# Side-chain swaps in an antibody Fv against a pyridoxamine 5'-phosphate oxidase N-terminal domain-containing protein

Target, from Actinomycetes: MKDWNDAARLFSTTAVAHLATLQPDGAPQVVPLWIDRHGDDALVLFSGAGSRKDRNITRDARVALSITAPDDPYVMAAVRGTVVERVEGEAGMALIDGLSQKYAGKPYGVREGLVAFIIRPTSWWSHDYGDAG

Starting Fv: VH: EVQLQESGPSLVKPSQTLSLTCSVTGDSITSDFWSWIRKFPGNKLEYMGYISYDGDTLYHPSLKSRISITRDTSKNQYYLQLNSVTTEDTATYYCARYLLEYWGQGTSVTVSS VL: DIVLTQSPATLSVTPGDSVSLSCRASQSVDDELHWYQQKSHESPRLLIKYADELESGIPSRFSGSGSGTDFTLSINSVETEDFGMYFCQQSYYGPLTFGGGTKLEIK

Predicted structure:
Amino acid sequence: MKDWNDAARLFSTTAVAHLATLQPDGAPQVVPLWIDRHGDDALVLFSGAGSRKDRNITRDARVALSITAPDDPYVMAAVRGTVVERVEGEAGMALIDGLSQKYAGKPYGVREGLVAFIIRPTSWWSHDYGDAG
Amino acid sequence: EVQLQESGPSLVKPSQTLSLTCSVTGDSITSDFWSWIRKFPGNKLEYMGYISYDGDTLYHPSLKSRISITRDTSKNQYYLQLNSVTTEDTATYYCARYLLEYWGQGTSVTVSS
Amino acid sequence: DIVLTQSPATLSVTPGDSVSLSCRASQSVDDELHWYQQKSHESPRLLIKYADELESGIPSRFSGSGSGTDFTLSINSVETEDFGMYFCQQSYYGPLTFGGGTKLEIK
């Protein structure tokens, strides 16, 4: 059995993740973005309010993520999940500032027009060939 | 087919509140984001704001102190209120679905004494 | 706000000419840049979504290109019904912002 903490550890780093969402016609869209763990059992990311990601998630909350270590392509994780919360306003901005602090070392420069998403994982795997670590 | 229709007064006096209604057919206003846009004399468009499927709103920063967008999901309508209007608010007002693929016909509003 | 700068402000052409209209964003909007046409006394009409996706029912003489900050709307062989205003609009950050427009007019 794979432990969530093993899969989740890369999402706590400054590695860029890749989010897949479903377009209205069922085709995938994949974009790179910032991500972090949220509590013990979730992930958090953000988007512009009304962006393609936001509209795709609004229509179909199923998502997938992949991430690799920037220095080792054989250290990787993938997650399938469901967006369970769309967070606007001050609460959303606090989550986004936390992400910005992690990746850029400062609060996020855009102060409005953003939304955060909380993702509940439904399946995951990770791979570390052991040779890397 | 999604259709939107604006309604409301065509003349409003300075300092009064402009109130407009958008009636939507062919889609539920709880299934997408819904916008108000205006076009000034001189062909400049301004995105005024939206109301989301959850009822949350986002407003243009220059309007934030005097704009309100609300909805009535049972009537499938959403509303614009713009307080303390001046002659600079004279424009054609449009309602539109958020990616702006469906627009109302527009309603011309003049702010004048 | 993301500022969209359209150039030129006015473009005078003869039917049959091929033209390009420019839109530059003050910061990256990835591919979330859309193009609209508005003829006199009409509501705006979506032409191109997400930089290069032609909207259903729009003639194939319209095309879009670009990503990030620099975007182009191209009209191959302008027809008389194409004269009017053209606006770009971004949806990467809310609220949406529009460019100042390009007027396409007959020479």
């Amino acid at each position: 059995m794979k432990d969530w903490n093993d899969a989740a550890r890369l999402f706590s780093t400054t590695a860029v993740a890749h989010l897949a969402t479903l377009q209205p016609d069922g085709a995938p869209q994949v974009v790179p973005l910032w991500i972090d763990r949220h509590g013990d059992d979730a992930l958090v990311l953000f988007s512009g309010a009304g962006s393609r990601k936001d509209r795709n998630i609004t229509r179909d909350a199923r998502v997938a993520l992949s991430i690799t270590a920037p220095d080792d392509p054989y250290v990787m994780a993938a997650v399938r999940g469901t967006v369970v919360e769309r967070v606007e306003g001050e609460a959303g901005m606090a989550l986004i500032d936390g992400l910005s602090q992690k990746y850029a070392g400062k609060p996020y420069g855009v102060r409005e027009g953003l939304v955060a998403f909380i993702i509940r994982p439904t399946s995951w795997w990770s791979h570390d060939y052991g040779d890397a670590g | 087919e999604v259709q939107l229709q604006e309604s409301g007064p065509s003349l409003v006096k300075p300092s009064q509140t402009l109130s407009l209604t958008c009636s939507v057919t062919g889609d539920s206003i709880t299934s997408d984001f819904w916008s108000w846009i205006r076009k000034f004399p001189g062909n400049k468009l301004e995105y005024m704001g939206y109301i989301s499927y959850d009822g949350d709103t986002l407003y243009h920063p220059s309007l934030k102190s005097r704009i309100s967008i609300t909805r009535d999901t049972s009537k499938n309508q959403y509303y614009l209120q713009l307080n303390s209007v001046t002659t600079e608010d004279t424009a054609t007002y449009y309602c539109a679905r958020y990616l702006l693929e469906y627009w109302g016909q527009g309603t011309s509003v003049t702010v004048s004494s | 706000d993301i500022v969209l700068t359209q150039s030129p402000a006015t473009l005078s052409v003869t039917p049959g000419d091929s033209v390009s209209l420019s839109c530059r964003a003050s910061q990256s909007v990835d591919d979330e840049l859309h193009w609209y046409q508005q003829k006199s006394h009409e509501s705006p009409r979506l032409l191109i979504k997400y930089a290069d996706e032609l909207e259903s029912g729009i003639p194939s003489r319209f095309s879009g290109s670009g990503s990030g900050t620099d975007f182009t709307l191209s009209i191959n062989s302008v027809e008389t019904e194409d004269f009017g205003m053209y606006f770009c609009q971004q949806s990467y950050y809310g609220p949406l912002t529009f460019g100042g427009g390009t007027k396409l007019e007959i020479k």

The site centers on the target's A49–S51 loop and the helical, largely basic stretch R52–R55. It is bordered by R86 and E88, and by Y108, V110, E112, G113 and L114. Binder residues are labeled HC (heavy chain) or LC (light chain) and numbered sequentially along each chain. Every structure and outcome here is computed rather than measured. Each trial modifies the current lead, initially the starting Fv, and is compared with it.

## Trial 1: HC Y98D

Taken on its own, HC Y98D appears roughly binding-neutral in the prediction and is not kept. The CDR-H3 tyrosine lies against target G50 and R55, whereas aspartate forms salt bridges with R55 and R59. HC D32 meanwhile loses its own bridge to R55, so the gains and losses may cancel.

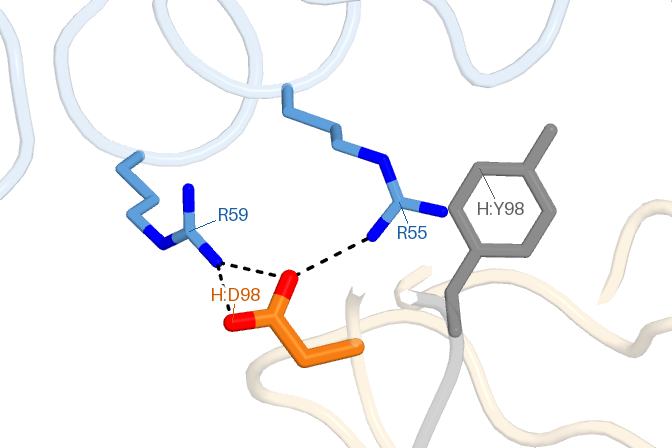
HC Y98D near target R55 and R59, with the old binder laid onto the new pose (old side chain gray, new orange, target blue). These views use one predicted model apiece and draw its polar contacts as dashes; the text counts only contacts that most of the models share.

## Trial 2: HC S52W

In terms of predicted binding, HC S52W makes the binder far inferior to the current lead. The small CDR-H2 serine only grazes target R86 and E88. Tryptophan yields no reliable pose, plausibly because its indole cannot fit there.

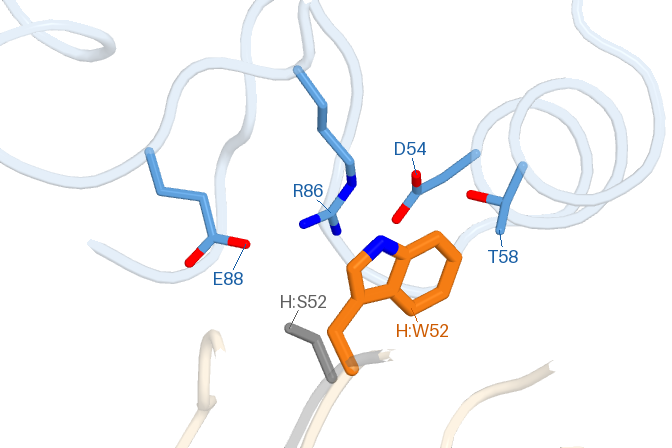
HC S52W with target D54, T58, R86 and E88.

## Trial 3: HC F33Y

If you make HC F33Y, predicted binding goes up, and this variant becomes the current lead. The CDR-H1 phenylalanine merely brushes target D54, T58 and R86. Tyrosine packs against A49 and G50 and hydrogen-bonds to R86 and the G50 backbone. The added hydroxyl likely anchors the ring on this polar surface.

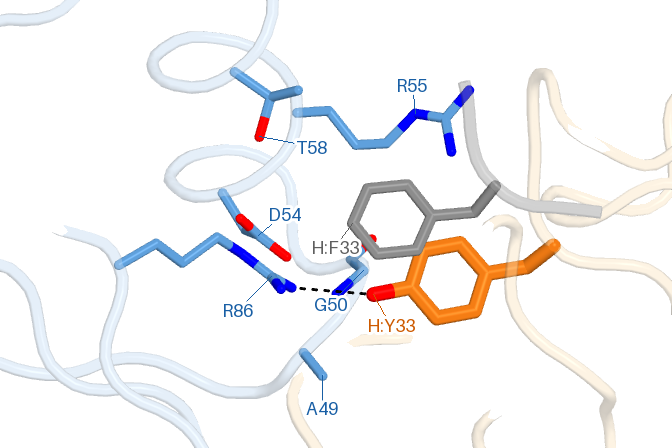
HC F33Y with target A49, G50, R55 and R86.

## Trial 4: HC D54N and LC E32D

For predicted binding, HC D54N with LC E32D is beneficial, and both are carried forward. The CDR-H2 asparagine removes a negative charge near target E88. In CDR-L1, the shorter aspartate preserves the glutamate's packing on target S51 and R52 and its hydrogen bond to the R52 backbone. Relieved repulsion is a plausible cause, though neither swap is tested alone.

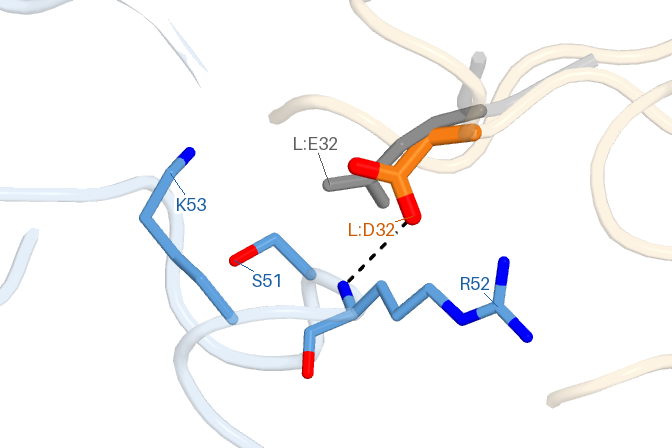
LC E32D with target S51, R52 and K53.

## Trial 5: HC D32K, HC Y98L, LC Y50T and LC Y92K

Think of HC D32K, HC Y98L, LC Y50T and LC Y92K together as a large downgrade to predicted binding. No dependable pose emerges. One lysine replaces the acid paired with target R55 and the other sits near K53, so repulsion is plausible. The rings resting on target G50 and R52 also disappear, leaving the cause unresolved.

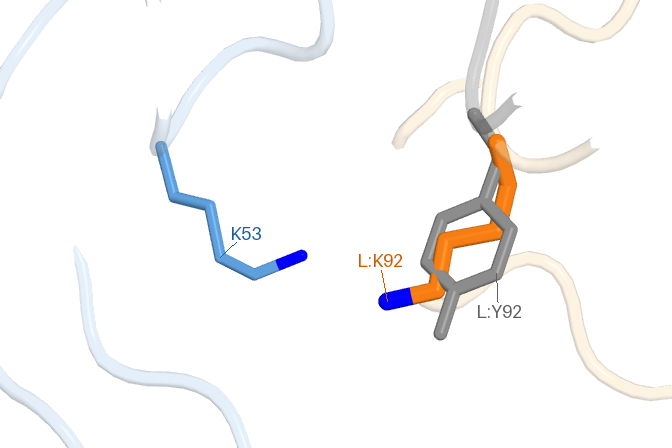
LC Y92K near target K53, with the variant laid onto the earlier pose.

## Trial 6: HC W34D, HC Y98G, LC Y93F and LC L96Y

With HC W34D, HC Y98G, LC Y93F and LC L96Y, the binder is predicted to hold the target more firmly, and all four enter the current lead. In CDR-L3, F93 retains the tyrosine's packing on target V110 and L114 and adds G48 and Y108. LC Y96 hydrogen-bonds to the target A49 backbone, where leucine made no steady contact.

HC G98 gives up packing on target G50, while HC Y33 now leans on R55. HC position 34 has no steady target contact before or after. The CDR-L3 gains offer an explanation, but no swap can be credited individually.

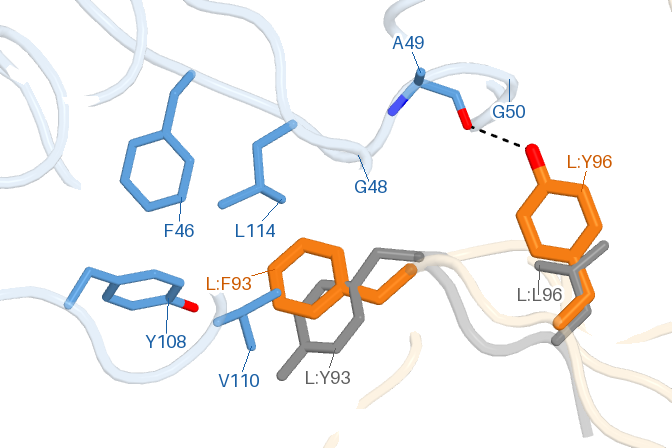
LC Y93F and LC L96Y with target G48, A49, Y108, V110 and L114.

## Trial 7: HC N54V

Taken on its own, HC N54V appears to strongly disfavor binding in the model. Asparagine lightly touches target R86 and E88; valine makes no steady contact, and HC Y33 loses its packing on R55. These modest changes hardly explain so large a drop, although a branched, nonpolar residue may distort CDR-H2.

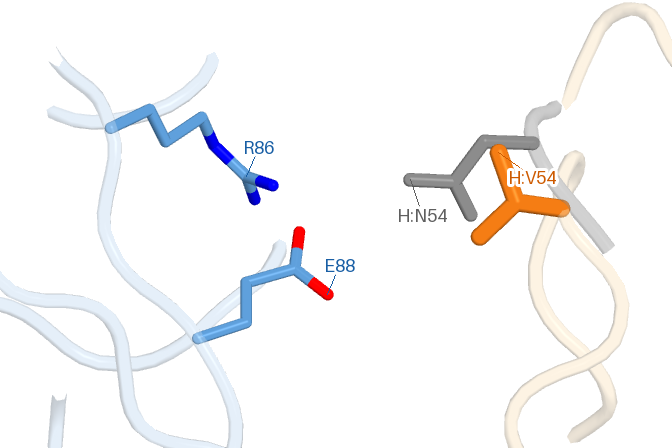
HC N54V with target R86 and E88.

## Trial 8: LC S91H, Y92W, F93N and Y96A

In terms of modelled binding, LC S91H, Y92W, F93N and Y96A leave the binder far inferior to the current lead, without a credible pose. Positions 91 and 92 grow bulkier beside target S51. The F93 ring against the target's nonpolar patch is removed, as is the Y96 bond to target A49. Crowding and lost contacts could both contribute.

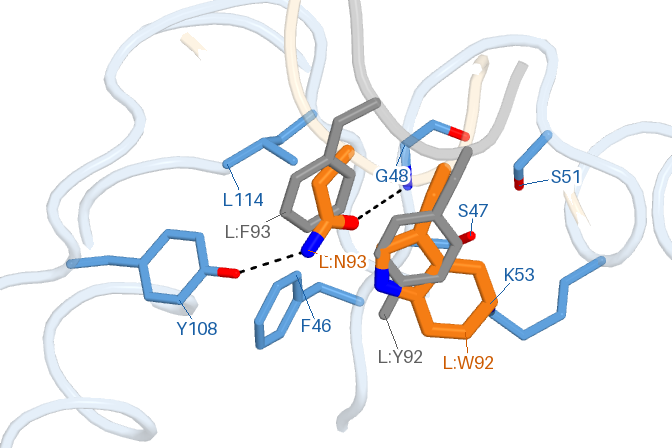
LC F93N and LC Y92W with target G48, S51, K53, Y108 and L114.

## Trial 9: LC Y92D and LC Y96L

If you make LC Y92D and LC Y96L, predicted binding goes down, so neither is kept. Aspartate turns a glancing contact with target K53 into a salt bridge. However, leucine cannot hydrogen-bond to the A49 backbone, and LC F93 loses its packing on target Y108 and V110. The new ion pair apparently does not compensate.

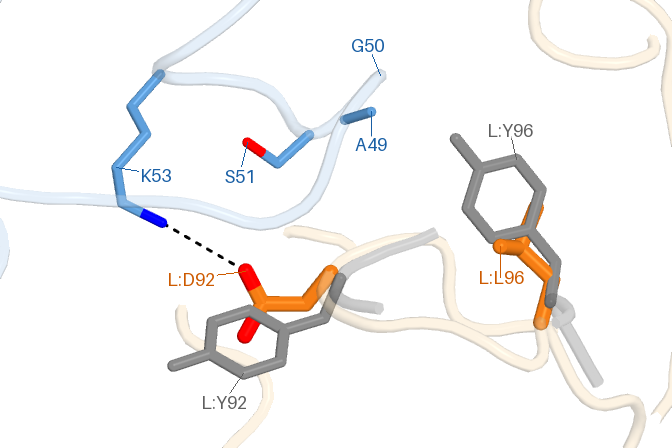
LC Y92D and LC Y96L with target A49, G50, S51 and K53.

## Trial 10: LC E53R and LC Y92M

For predicted binding, LC E53R with LC Y92M is severely detrimental, and the pose becomes uncertain. Arginine replaces the CDR-L2 glutamate that pairs with target R52, setting like charges together. This seems the likelier cause, since the tyrosine replaced by methionine only skims the target.

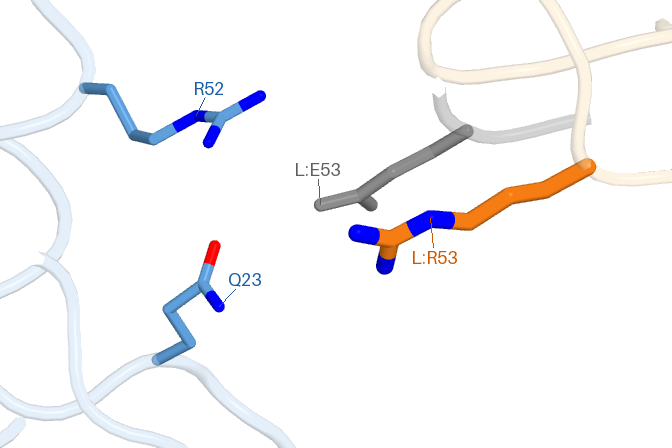
LC E53R with target Q23 and R52.

## Trial 11: HC Y53E, LC Y50H, LC E53K and LC Y96D

Think of HC Y53E, LC Y50H, LC E53K and LC Y96D as a major downgrade to computed binding. The complex has no trustworthy pose. The LC swaps remove the tyrosine packed on target R52, reverse the charge paired with it, and take away the tyrosine bonded to A49. HC Y53 had only marginal contact with target T58 and R86. The individual effects cannot be separated.

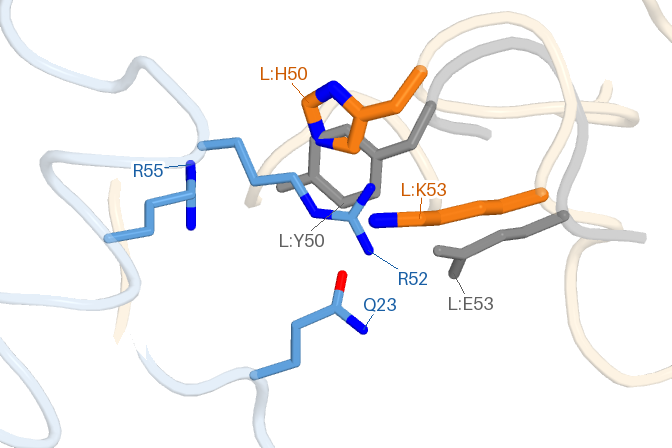
LC Y50H and LC E53K near target Q23, R52 and R55, with the variant laid onto the earlier pose.

## Trial 12: HC Y33K and LC D31Q

With HC Y33K and LC D31Q, the binder is expected to hold the target far less firmly, and it finds no convincing pose. Lysine replaces the ring anchored at target G50 and brings positive charge near R55. Glutamine cannot reproduce the aspartate's salt bridge to R52. Both changes probably weaken the fit to this basic surface.

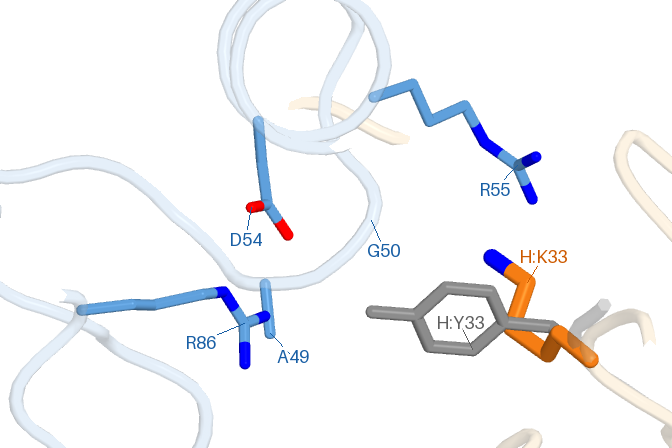
HC Y33K near target G50, R55 and R86, with the variant laid onto the earlier pose.

## Trial 13: HC Y50H and LC Y50F

Taken together, HC Y50H and LC Y50F appear to strongly disfavor binding in the prediction. Histidine loses the HC tyrosine's faint contact with target A49, while the LC phenylalanine still packs on R52. Nearby, HC Y33 trades packing on target R55 for hydrogen bonds to D54 and R86, and LC D30 and D31 lose contact with target V31 and Q29, respectively. This reshuffling does not clearly account for the size of the loss.

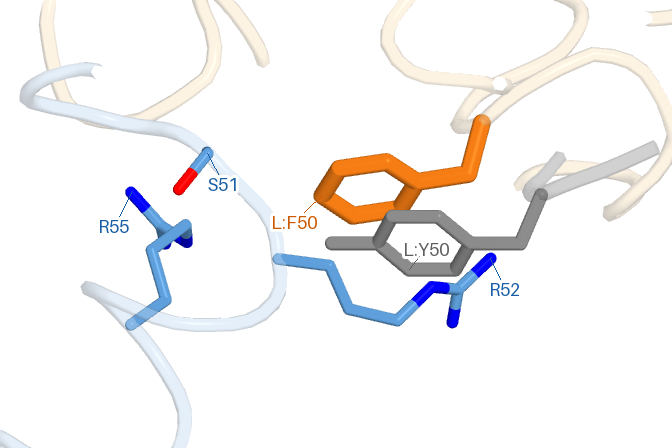
LC Y50F with target S51, R52 and R55.

## Trial 14: HC D56G, LC D32K, LC S91I and LC F93Y

In terms of predicted binding, HC D56G, LC D32K, LC S91I and LC F93Y make the binder far inferior to the current lead, with no settled pose. Glycine removes an acid near target E88, and tyrosine at LC 93 was tolerated in earlier leads. Suspicion therefore falls on the lysine, which replaces an acid beside target R52, and on the bulkier isoleucine near G50.

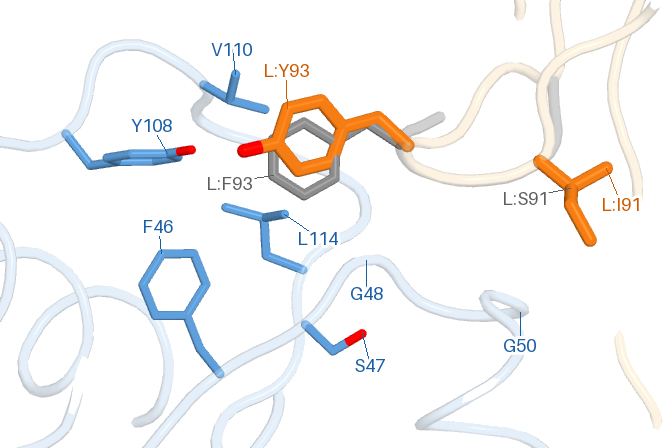
LC F93Y and LC S91I near target G48, G50, Y108 and L114, with the variant laid onto the earlier pose.

## Trial 15: LC Y50F

If you make LC Y50F alone, predicted binding falls sharply and the pose is no longer reliable. This swap could thus suffice to explain trial 13. The tyrosine packs on target R52, as phenylalanine also can, so the contacts do not show why the hydroxyl matters. It may help orient the ring among its charged neighbors.

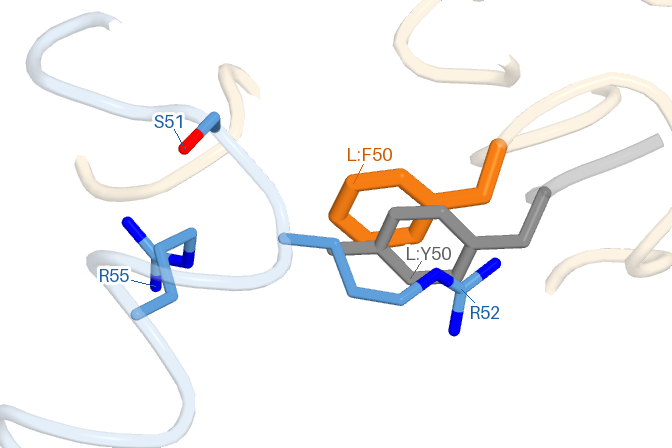
LC Y50F with target S51, R52 and R55.

## Trial 16: LC Y92G

For predicted binding, LC Y92G is about neutral, and the current lead stands. Glycine keeps the tyrosine's light contact with target G48 and S51 but not K53. LC F93 loses packing on target G48, Y108 and V110 at little apparent cost. Similar losses occur in trial 9, which suggests that its decline comes from losing LC Y96, though an effect of LC D92 is not excluded.

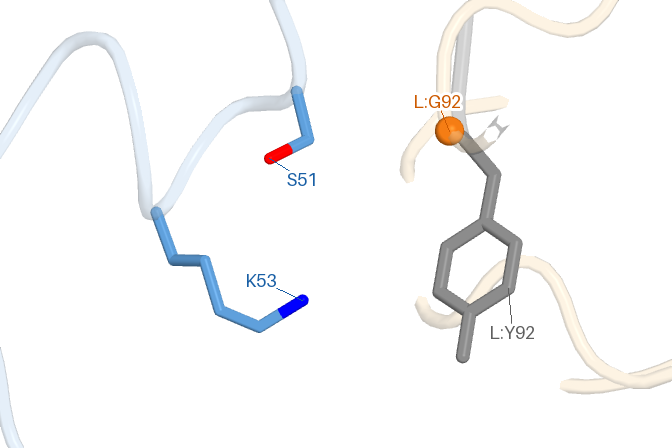
LC Y92G with target S51 and K53.

## The resulting design

The best design is that of trial 6, which carries HC F33Y, W34D, D54N and Y98G with LC E32D, Y93F and L96Y. It is predicted to bind far better than the starting Fv, with a confidently modelled interface.

Final Fv: VH: EVQLQESGPSLVKPSQTLSLTCSVTGDSITSDYDSWIRKFPGNKLEYMGYISYNGDTLYHPSLKSRISITRDTSKNQYYLQLNSVTTEDTATYYCARGLLEYWGQGTSVTVSS VL: DIVLTQSPATLSVTPGDSVSLSCRASQSVDDDLHWYQQKSHESPRLLIKYADELESGIPSRFSGSGSGTDFTLSINSVETEDFGMYFCQQSYFGPYTFGGGTKLEIK

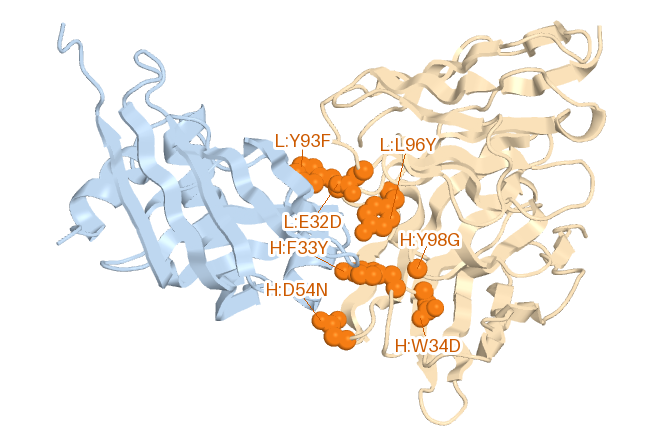
The whole final complex, with the target pale blue, the binder pale orange and side chains that differ from the start as orange spheres.

## What the target wants from a binder

The predictions favor acids facing the target's basic helix: LC D31, D32 and E53 around R52, LC D30 at K53, and HC D32 at R55. They also favor tyrosines at HC 33 and LC 96, which hydrogen-bond to the backbone of target G50 and A49, and at LC 50, against R52. An aromatic ring at LC 93 covers the patch around target L114, while HC L58 and K64 meet target E112. Near target E88, a small HC 52 and a neutral, polar HC 54 appear preferable. LC 92 and HC 98 can do without their rings.

The predictions argue against tryptophan at HC 52, valine at HC 54 and phenylalanine at LC 50. Every variant that adds positive charge facing the target's basic helix also fares much worse, although always alongside other swaps. New salt bridges bring no predicted gain in the trials where they come with the loss of existing contacts.